The target was a secreted protein from Mycobacterium.

Target sequence: MTTIKVLRAAALGVLAANMTLLASTPVDAGPPDWCTSVTAPDNQLTPCYRSYTLGQSWARQAFLHETTSVGKRPRDVIGTAQQAADFCRAGLLQVPSELRPDQRAFLMGCAEVLGGLAESHGIKW

Starting nanobody (VHH), numbered sequentially along the chain: QVQLQESGGGLVQAGGSLRLSCAASGSTSFFFASGWYRQAPGKEREFVATIALGGITYYADSVKGRFTISRDNAKNTVYLQMNSLKPEDTAVYYCAVIPIVSPRDPESPRYWGQGTQVTVSS

The two are predicted to dock like this:
């Protein structure tokens, strides 16, 4: 219950507001406009784009692990907005400092994937 | 519990190449990140390279363009291809992994290998 809750709520609010639009948006929409994906020098992605992608990957892989290997029901993992926020924060805390994670980008990528997972399982926040 | 076994170290002439391997045993193919670190005598351990979820890679500036990290998920093994080796690359190289842990318990242990010596002679 910290300052990260405000950022997470805003990201989840954006995703929730777009629930109806998700049916009409491209599957591979990519990162937000403020998060350029222009190829970084030295063949490395920008920190923003890396962090957005890591957030998406965290959401998919950790949710899969929790619901298959651990055996939790989807609503036990992301049944509330607070659970989804805590889920994404847990992933952000695991990012090695060497990657210099962009917190906003990570949380956005994670929240977008969790929003889709919640919808597909009939979970409303 | 995760156990890591490094291999592939040794003595090589400057300009040469080595490939390090880090095989994980004990449990899982679900690592948030896997990486290589090194420590030269009298120096602090320093980051070399990491490969994270989604295939995201990142390298220390001192090894960019010369080293390549990769992962074989079927073998649960991470590799470090080291080309154009310099005497300054001489160090003990450590593999480390961060397993995926429960989102409700975010404390994630980092597991370390025992290290493998790389010596680059001029």

All structures and binding outcomes described here are computational predictions, and none was measured in an assay.

The predicted effect of Ile56Pro on binding was unfavorable relative to the starting design. In the binder's CDR2, Ile56 had rested against Arg50, Thr53 and Leu54 of a target helix, whereas proline only grazed the first two. Binder Leu53 and Tyr58 also lost contacts, including a hydrogen bond from Tyr58 to target Arg100. The short, rigid ring probably covered the helix less well, and the starting design remained the current lead.

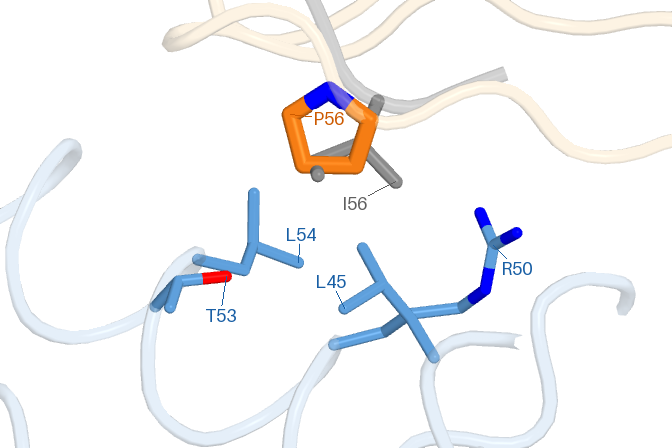
Ile56Pro near target Arg50, Thr53 and Leu54, with the old side chain in gray, the new one in orange and target residues in blue. Throughout, dashed lines are the polar contacts of just the one model drawn; the text goes by what most predictions agree on, which may be fewer bonds.

The Phe30Met+Asp105Asn change seemed to help predicted binding, and this variant became the current lead. Binder residue 30, in CDR1, only brushed target Gln61 before and after, and residue 105, in CDR3, had no persistent target contact in either form. The one new feature, binder Asp61 lying near target Asp42, paired like charges. The contacts therefore did not explain the gain, and neither mutation could be credited alone.

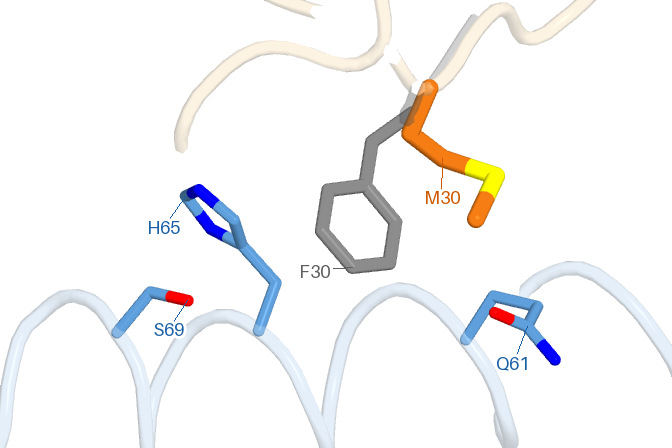
Phe30Met beside target Gln61, His65 and Ser69.

Ala33Tyr improved predicted affinity for the target and was carried forward. Alanine at this CDR1 position had reached only target Pro96, while tyrosine also met Leu54, Val95 and Leu99. Binder Phe32 exchanged target Gln94 and Val95 for Ser57 and Gln61, and framework Phe47 gained target Leu99. The aromatic ring probably filled a hydrophobic space between the target's helices and its Val95–Pro96 loop that a methyl group had left largely empty.

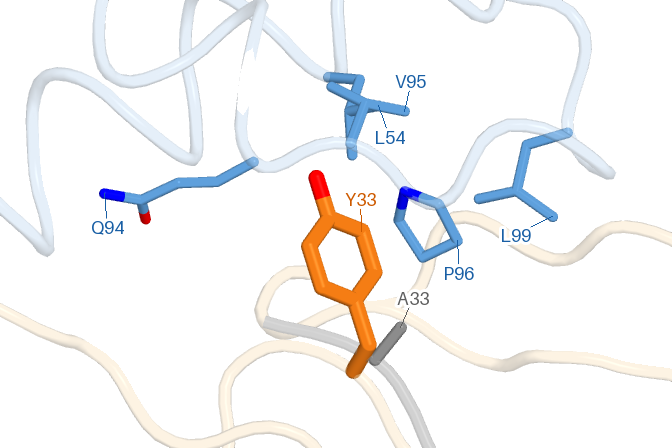
Ala33Tyr among target Leu54, Val95, Pro96 and Leu99.

Against the target, the Phe32Lys+Tyr58Arg form was predicted to perform far worse than the current lead. Phe32 in CDR1 had touched target Leu54, Ser57, Trp58 and Gln61, of which lysine kept only Trp58. Arginine at CDR2 position 58 preserved the tyrosine's contacts with target Arg50 and Leu99 and hydrogen-bonded to the Glu98 backbone, but brought positive charge close to Arg50 and Arg100. Lost aromatic packing and charge repulsion were both plausible causes.

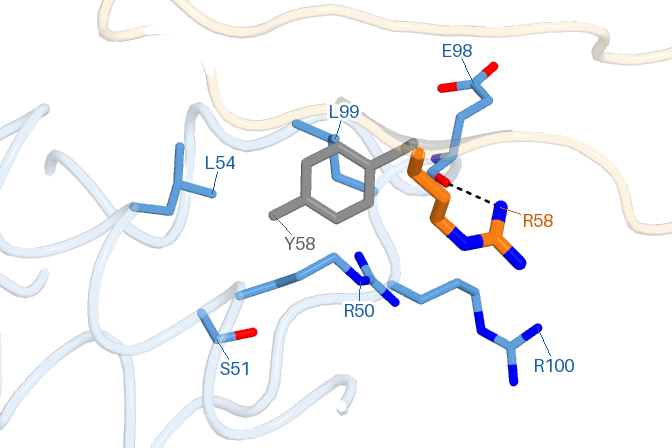
Tyr58Arg near target Arg50, Glu98, Leu99 and Arg100.

The computed effect of Gly54Arg+Ile56Thr on binding was strongly unfavorable. Arginine at CDR2 position 54 lay against target Ser57, which glycine had hardly reached, but also approached the like charge of target Arg60. Threonine kept target Arg50 and gave up the isoleucine's contacts with Thr53 and Leu54, and the backbone hydrogen bond from binder Leu53 to target Ser57 disappeared. Repulsion, a smaller and more polar residue 56, or both may have been responsible.

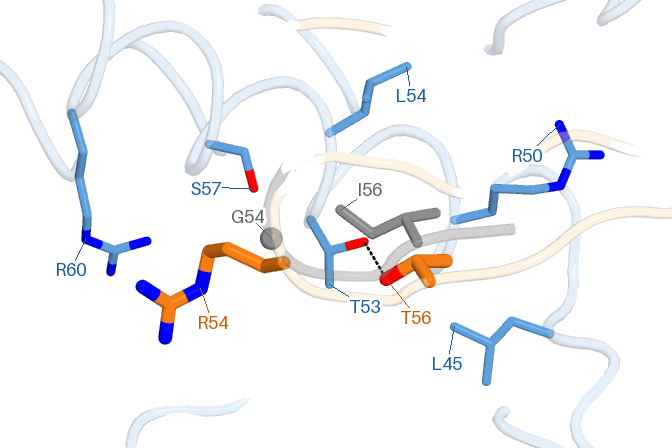
Gly54Arg and Ile56Thr along target Arg50, Thr53, Leu54, Ser57 and Arg60.

The Leu53Phe+Ile56Asp change appeared to hurt binding in the model. Phenylalanine in CDR2 maintained the leucine's contact with target Gln61, but the backbone hydrogen bond to Ser57 was gone. Aspartate formed a hydrogen bond to target Thr53 in place of the isoleucine's broader packing along the helix. That polar bond apparently did not offset the losses, although the two mutations were not separated.

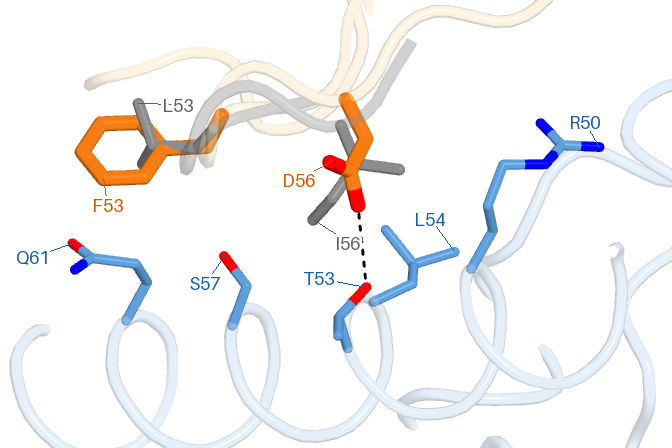
Leu53Phe and Ile56Asp facing target Arg50, Thr53, Ser57 and Gln61.

Tyr33Gly+Ile56Asp greatly weakened predicted affinity for the target. The variant could not be placed reliably, so its contacts were unknown. It lacked both the ring that had spanned target Leu54, Val95, Pro96 and Leu99 and the aliphatic side chain beside Arg50 and Thr53. Because Ile56Asp had been less damaging when paired with Leu53Phe, removal of the tyrosine probably contributed substantially.

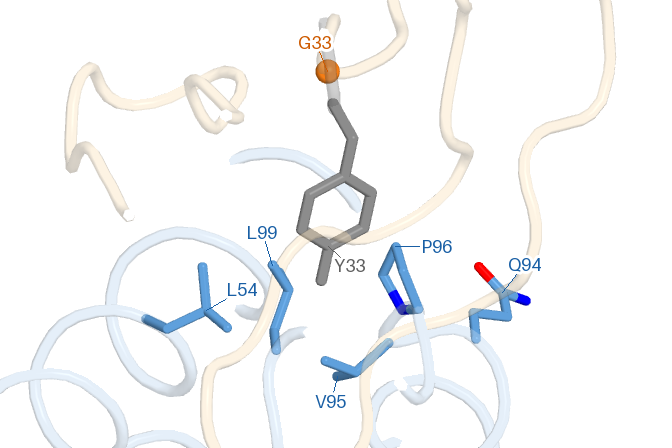
Tyr33Gly near target Leu54, Val95, Pro96 and Leu99, with the variant laid onto the earlier design's pose.

The Gly54Asn+Ile56Leu form was predicted to perform better than the current lead and replaced it. Asparagine settled against target Ser57, adding a contact without adding charge. Leucine kept position 56 hydrophobic, although it retained only target Arg50 of the isoleucine's partners, and binder Leu53 lost its backbone hydrogen bond to target Ser57. The asparagine contact may have helped, but the contacts explained the gain poorly and neither mutation was tested alone.

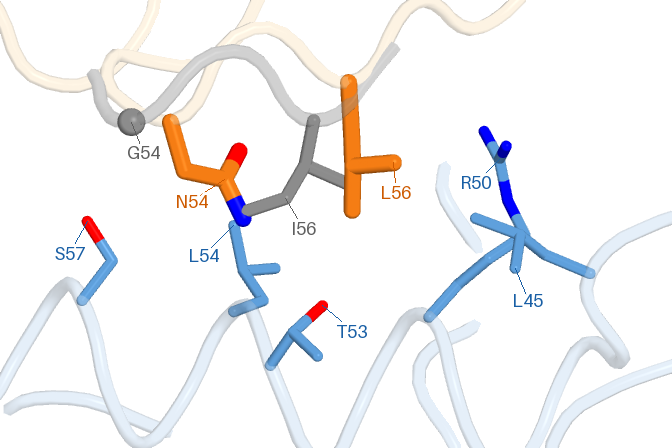
Gly54Asn and Ile56Leu beside target Arg50, Thr53, Leu54 and Ser57.

For Tyr33Arg, the modelled effect on binding was highly unfavorable, and no dependable binding orientation emerged. The tyrosine had been surrounded by target Leu54, Val95, Pro96 and Leu99, nonpolar side chains that offered little to stabilize a charged guanidinium group. This single mutation suggested that size alone was insufficient at binder position 33, and that the site favored a bulky, largely nonpolar residue.

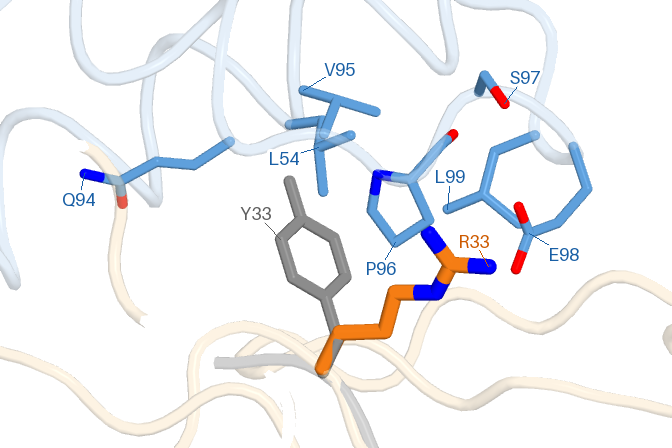
Tyr33Arg near target Leu54, Val95, Pro96 and Leu99, with the variant superimposed on the earlier design's pose.

The Ile100His+Ser102Leu change in CDR3 seemed to hurt predicted binding severely. Ile100 had lain along target Gln61, Ala62 and His65, while histidine reached only Gln61. Leucine touched target Trp58, Glu66 and Phe87 but could not make the serine's hydrogen bond to Glu66. Binder Val101 gained contacts, including a backbone hydrogen bond to target Gln94, while Pro103 traded target Phe87 for Ala90. The new contacts apparently did not compensate for the lost isoleucine packing, the lost serine bond, or both.

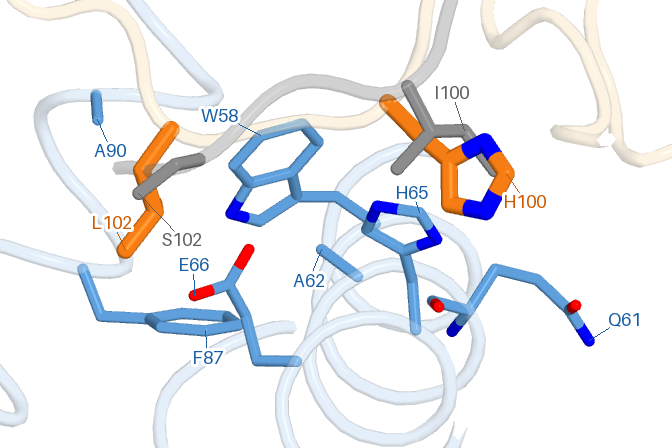
Ile100His and Ser102Leu near target Trp58, Gln61, Ala62, His65, Glu66 and Phe87.

Ala52Tyr sharply lowered computed affinity for the target. The CDR2 alanine had only skimmed target Leu54, whereas tyrosine made contact with both Leu54 and Leu99. However, binder Tyr33 lost target Leu54, and binder Phe32 moved from target Ser57 and Gln61 toward Val95. The added ring probably competed for a patch that Tyr33 already occupied, so that extra hydrophobic bulk disturbed the existing fit.

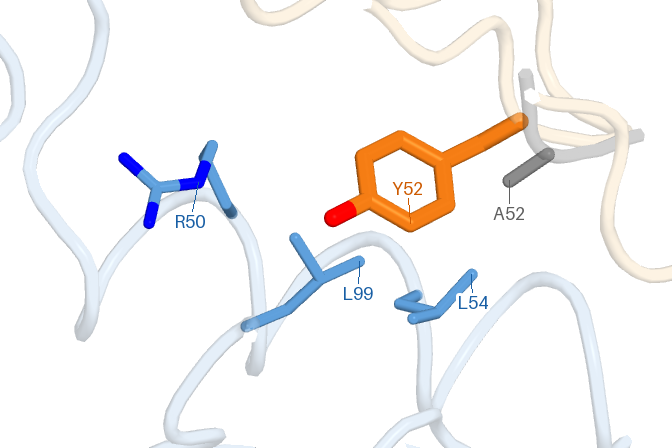
Ala52Tyr next to target Arg50, Leu54 and Leu99.

In the model, the Asn54Asp+Leu56Thr form performed far worse against the target than the current lead. Binder residue 54 still touched target Ser57, and residue 56 still touched target Arg50, so the contacts did not account for the decline. Chemically, the variant added a negative charge at one position and replaced a hydrophobic side chain with a smaller polar one at the other.

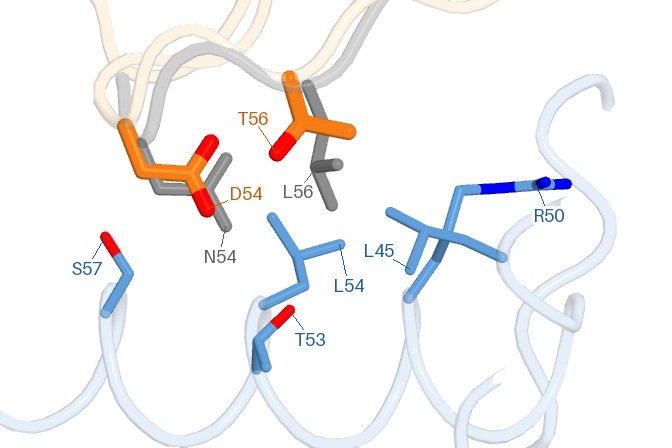
Asn54Asp and Leu56Thr beside target Arg50, Thr53 and Ser57.

The predicted effect of Asn54Asp alone was strongly unfavorable, showing that it could produce a large decline without Leu56Thr. Aspartate, nearly identical in shape to asparagine, kept the contact with target Ser57, again leaving no explanation in the contacts. One possibility was the cost of partly burying a charge without a compensating partner, which would also fit the earlier variant with arginine at binder position 54.

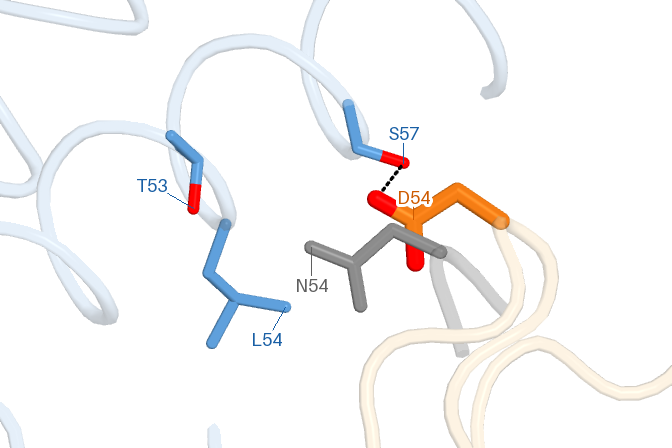
Asn54Asp near target Thr53, Leu54 and Ser57.

The Leu56Asp+Arg104Gln change appeared to hurt modelled binding considerably. Aspartate stayed against target Arg50 and formed a salt bridge with it, while glutamine in CDR3 replaced a like-charge approach to target Lys72 with a hydrogen bond. Yet binder Phe32 left target Ser57 and Gln61 for Gln94, Val95 and Phe106, and binder Asn54 lost target Ser57. Two locally attractive interactions thus came with a shift along the interface, which may have cost more than they supplied.

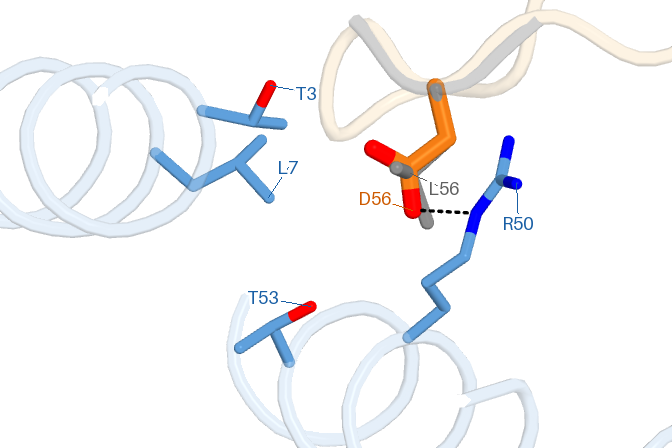
Leu56Asp near target Arg50 and Thr53, with the old binder laid onto the new pose.

Leu56Ser+Ser108Gly markedly weakened predicted affinity for the target. Serine at position 56 scarcely reached target Arg50, against which leucine had rested, and glycine in CDR3 lost the contact that Ser108 had made with target Gln94. Both mutations removed side-chain surface from the interface, and glycine may also have loosened the loop. Their separate contributions were unresolved.

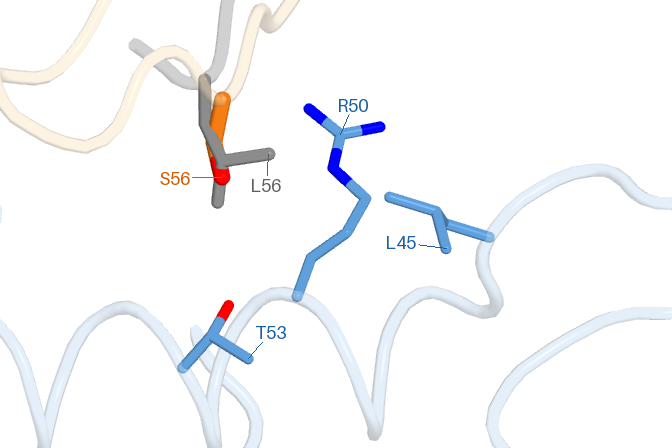
Leu56Ser near target Leu45, Arg50 and Thr53.

Against the target, the Tyr33Ala+Leu56Thr form was expected to perform far worse than the current lead. Alanine retained only target Pro96, giving up Leu54, Val95 and Leu99, while threonine kept the leucine's contact with Arg50. Binder Phe32 moved back toward target Gln94 and Val95, and binder Phe47 lost target Leu99. This largely reversed the changes seen with Ala33Tyr, making the missing ring a likely cause, although threonine may have added to the loss.

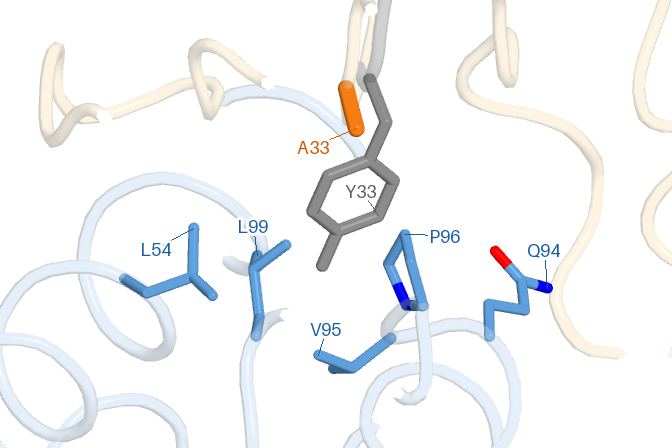
Tyr33Ala among target Leu54, Val95, Pro96 and Leu99.

The best design overall carried Phe30Met+Ala33Tyr+Gly54Asn+Ile56Leu+Asp105Asn. It was predicted to bind far better than the starting nanobody, and its interface was modelled with confidence.

Final sequence: QVQLQESGGGLVQAGGSLRLSCAASGSTSMFFYSGWYRQAPGKEREFVATIALNGLTYYADSVKGRFTISRDNAKNTVYLQMNSLKPEDTAVYYCAVIPIVSPRNPESPRYWGQGTQVTVSS

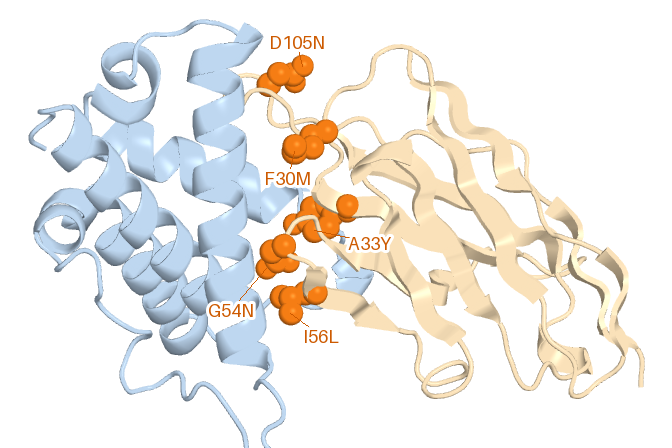
The final complex, with the target in pale blue, the binder in pale orange and side chains that differ from the start as orange spheres.

Overall, the predictions favored a binder that covered the target's hydrophobic patch of Leu54, Val95, Pro96 and Leu99 with tyrosine at position 33, the only mutation that helped on its own. Beside it, binder Phe32 lay along the target helix from Leu54 to Gln61, and binder Phe47, Thr50 and Tyr58 met target Leu99. In CDR2, the preferred combination was a small residue at 52, neutral asparagine at 54 and an aliphatic residue at 56 against target Arg50. In CDR3, the best design kept Ile100 against target Gln61, Ala62 and His65, Ser102 hydrogen-bonded to target Glu66, and Ser108 against target Gln94. Target Glu98 was held by a hydrogen bond from binder Tyr37 and a salt bridge from binder Arg110, neither of which was varied.

The predictions disfavored a small or charged residue at binder position 33, a bulky ring at 52, negative charge at 54 and proline at 56. On the weaker evidence of paired mutations, they also disfavored positive charge at binder positions 32, 54 and 58, the last two close to target arginines, and small polar or acidic residues at 56. New hydrogen bonds and salt bridges did not rescue variants that gave up nonpolar packing.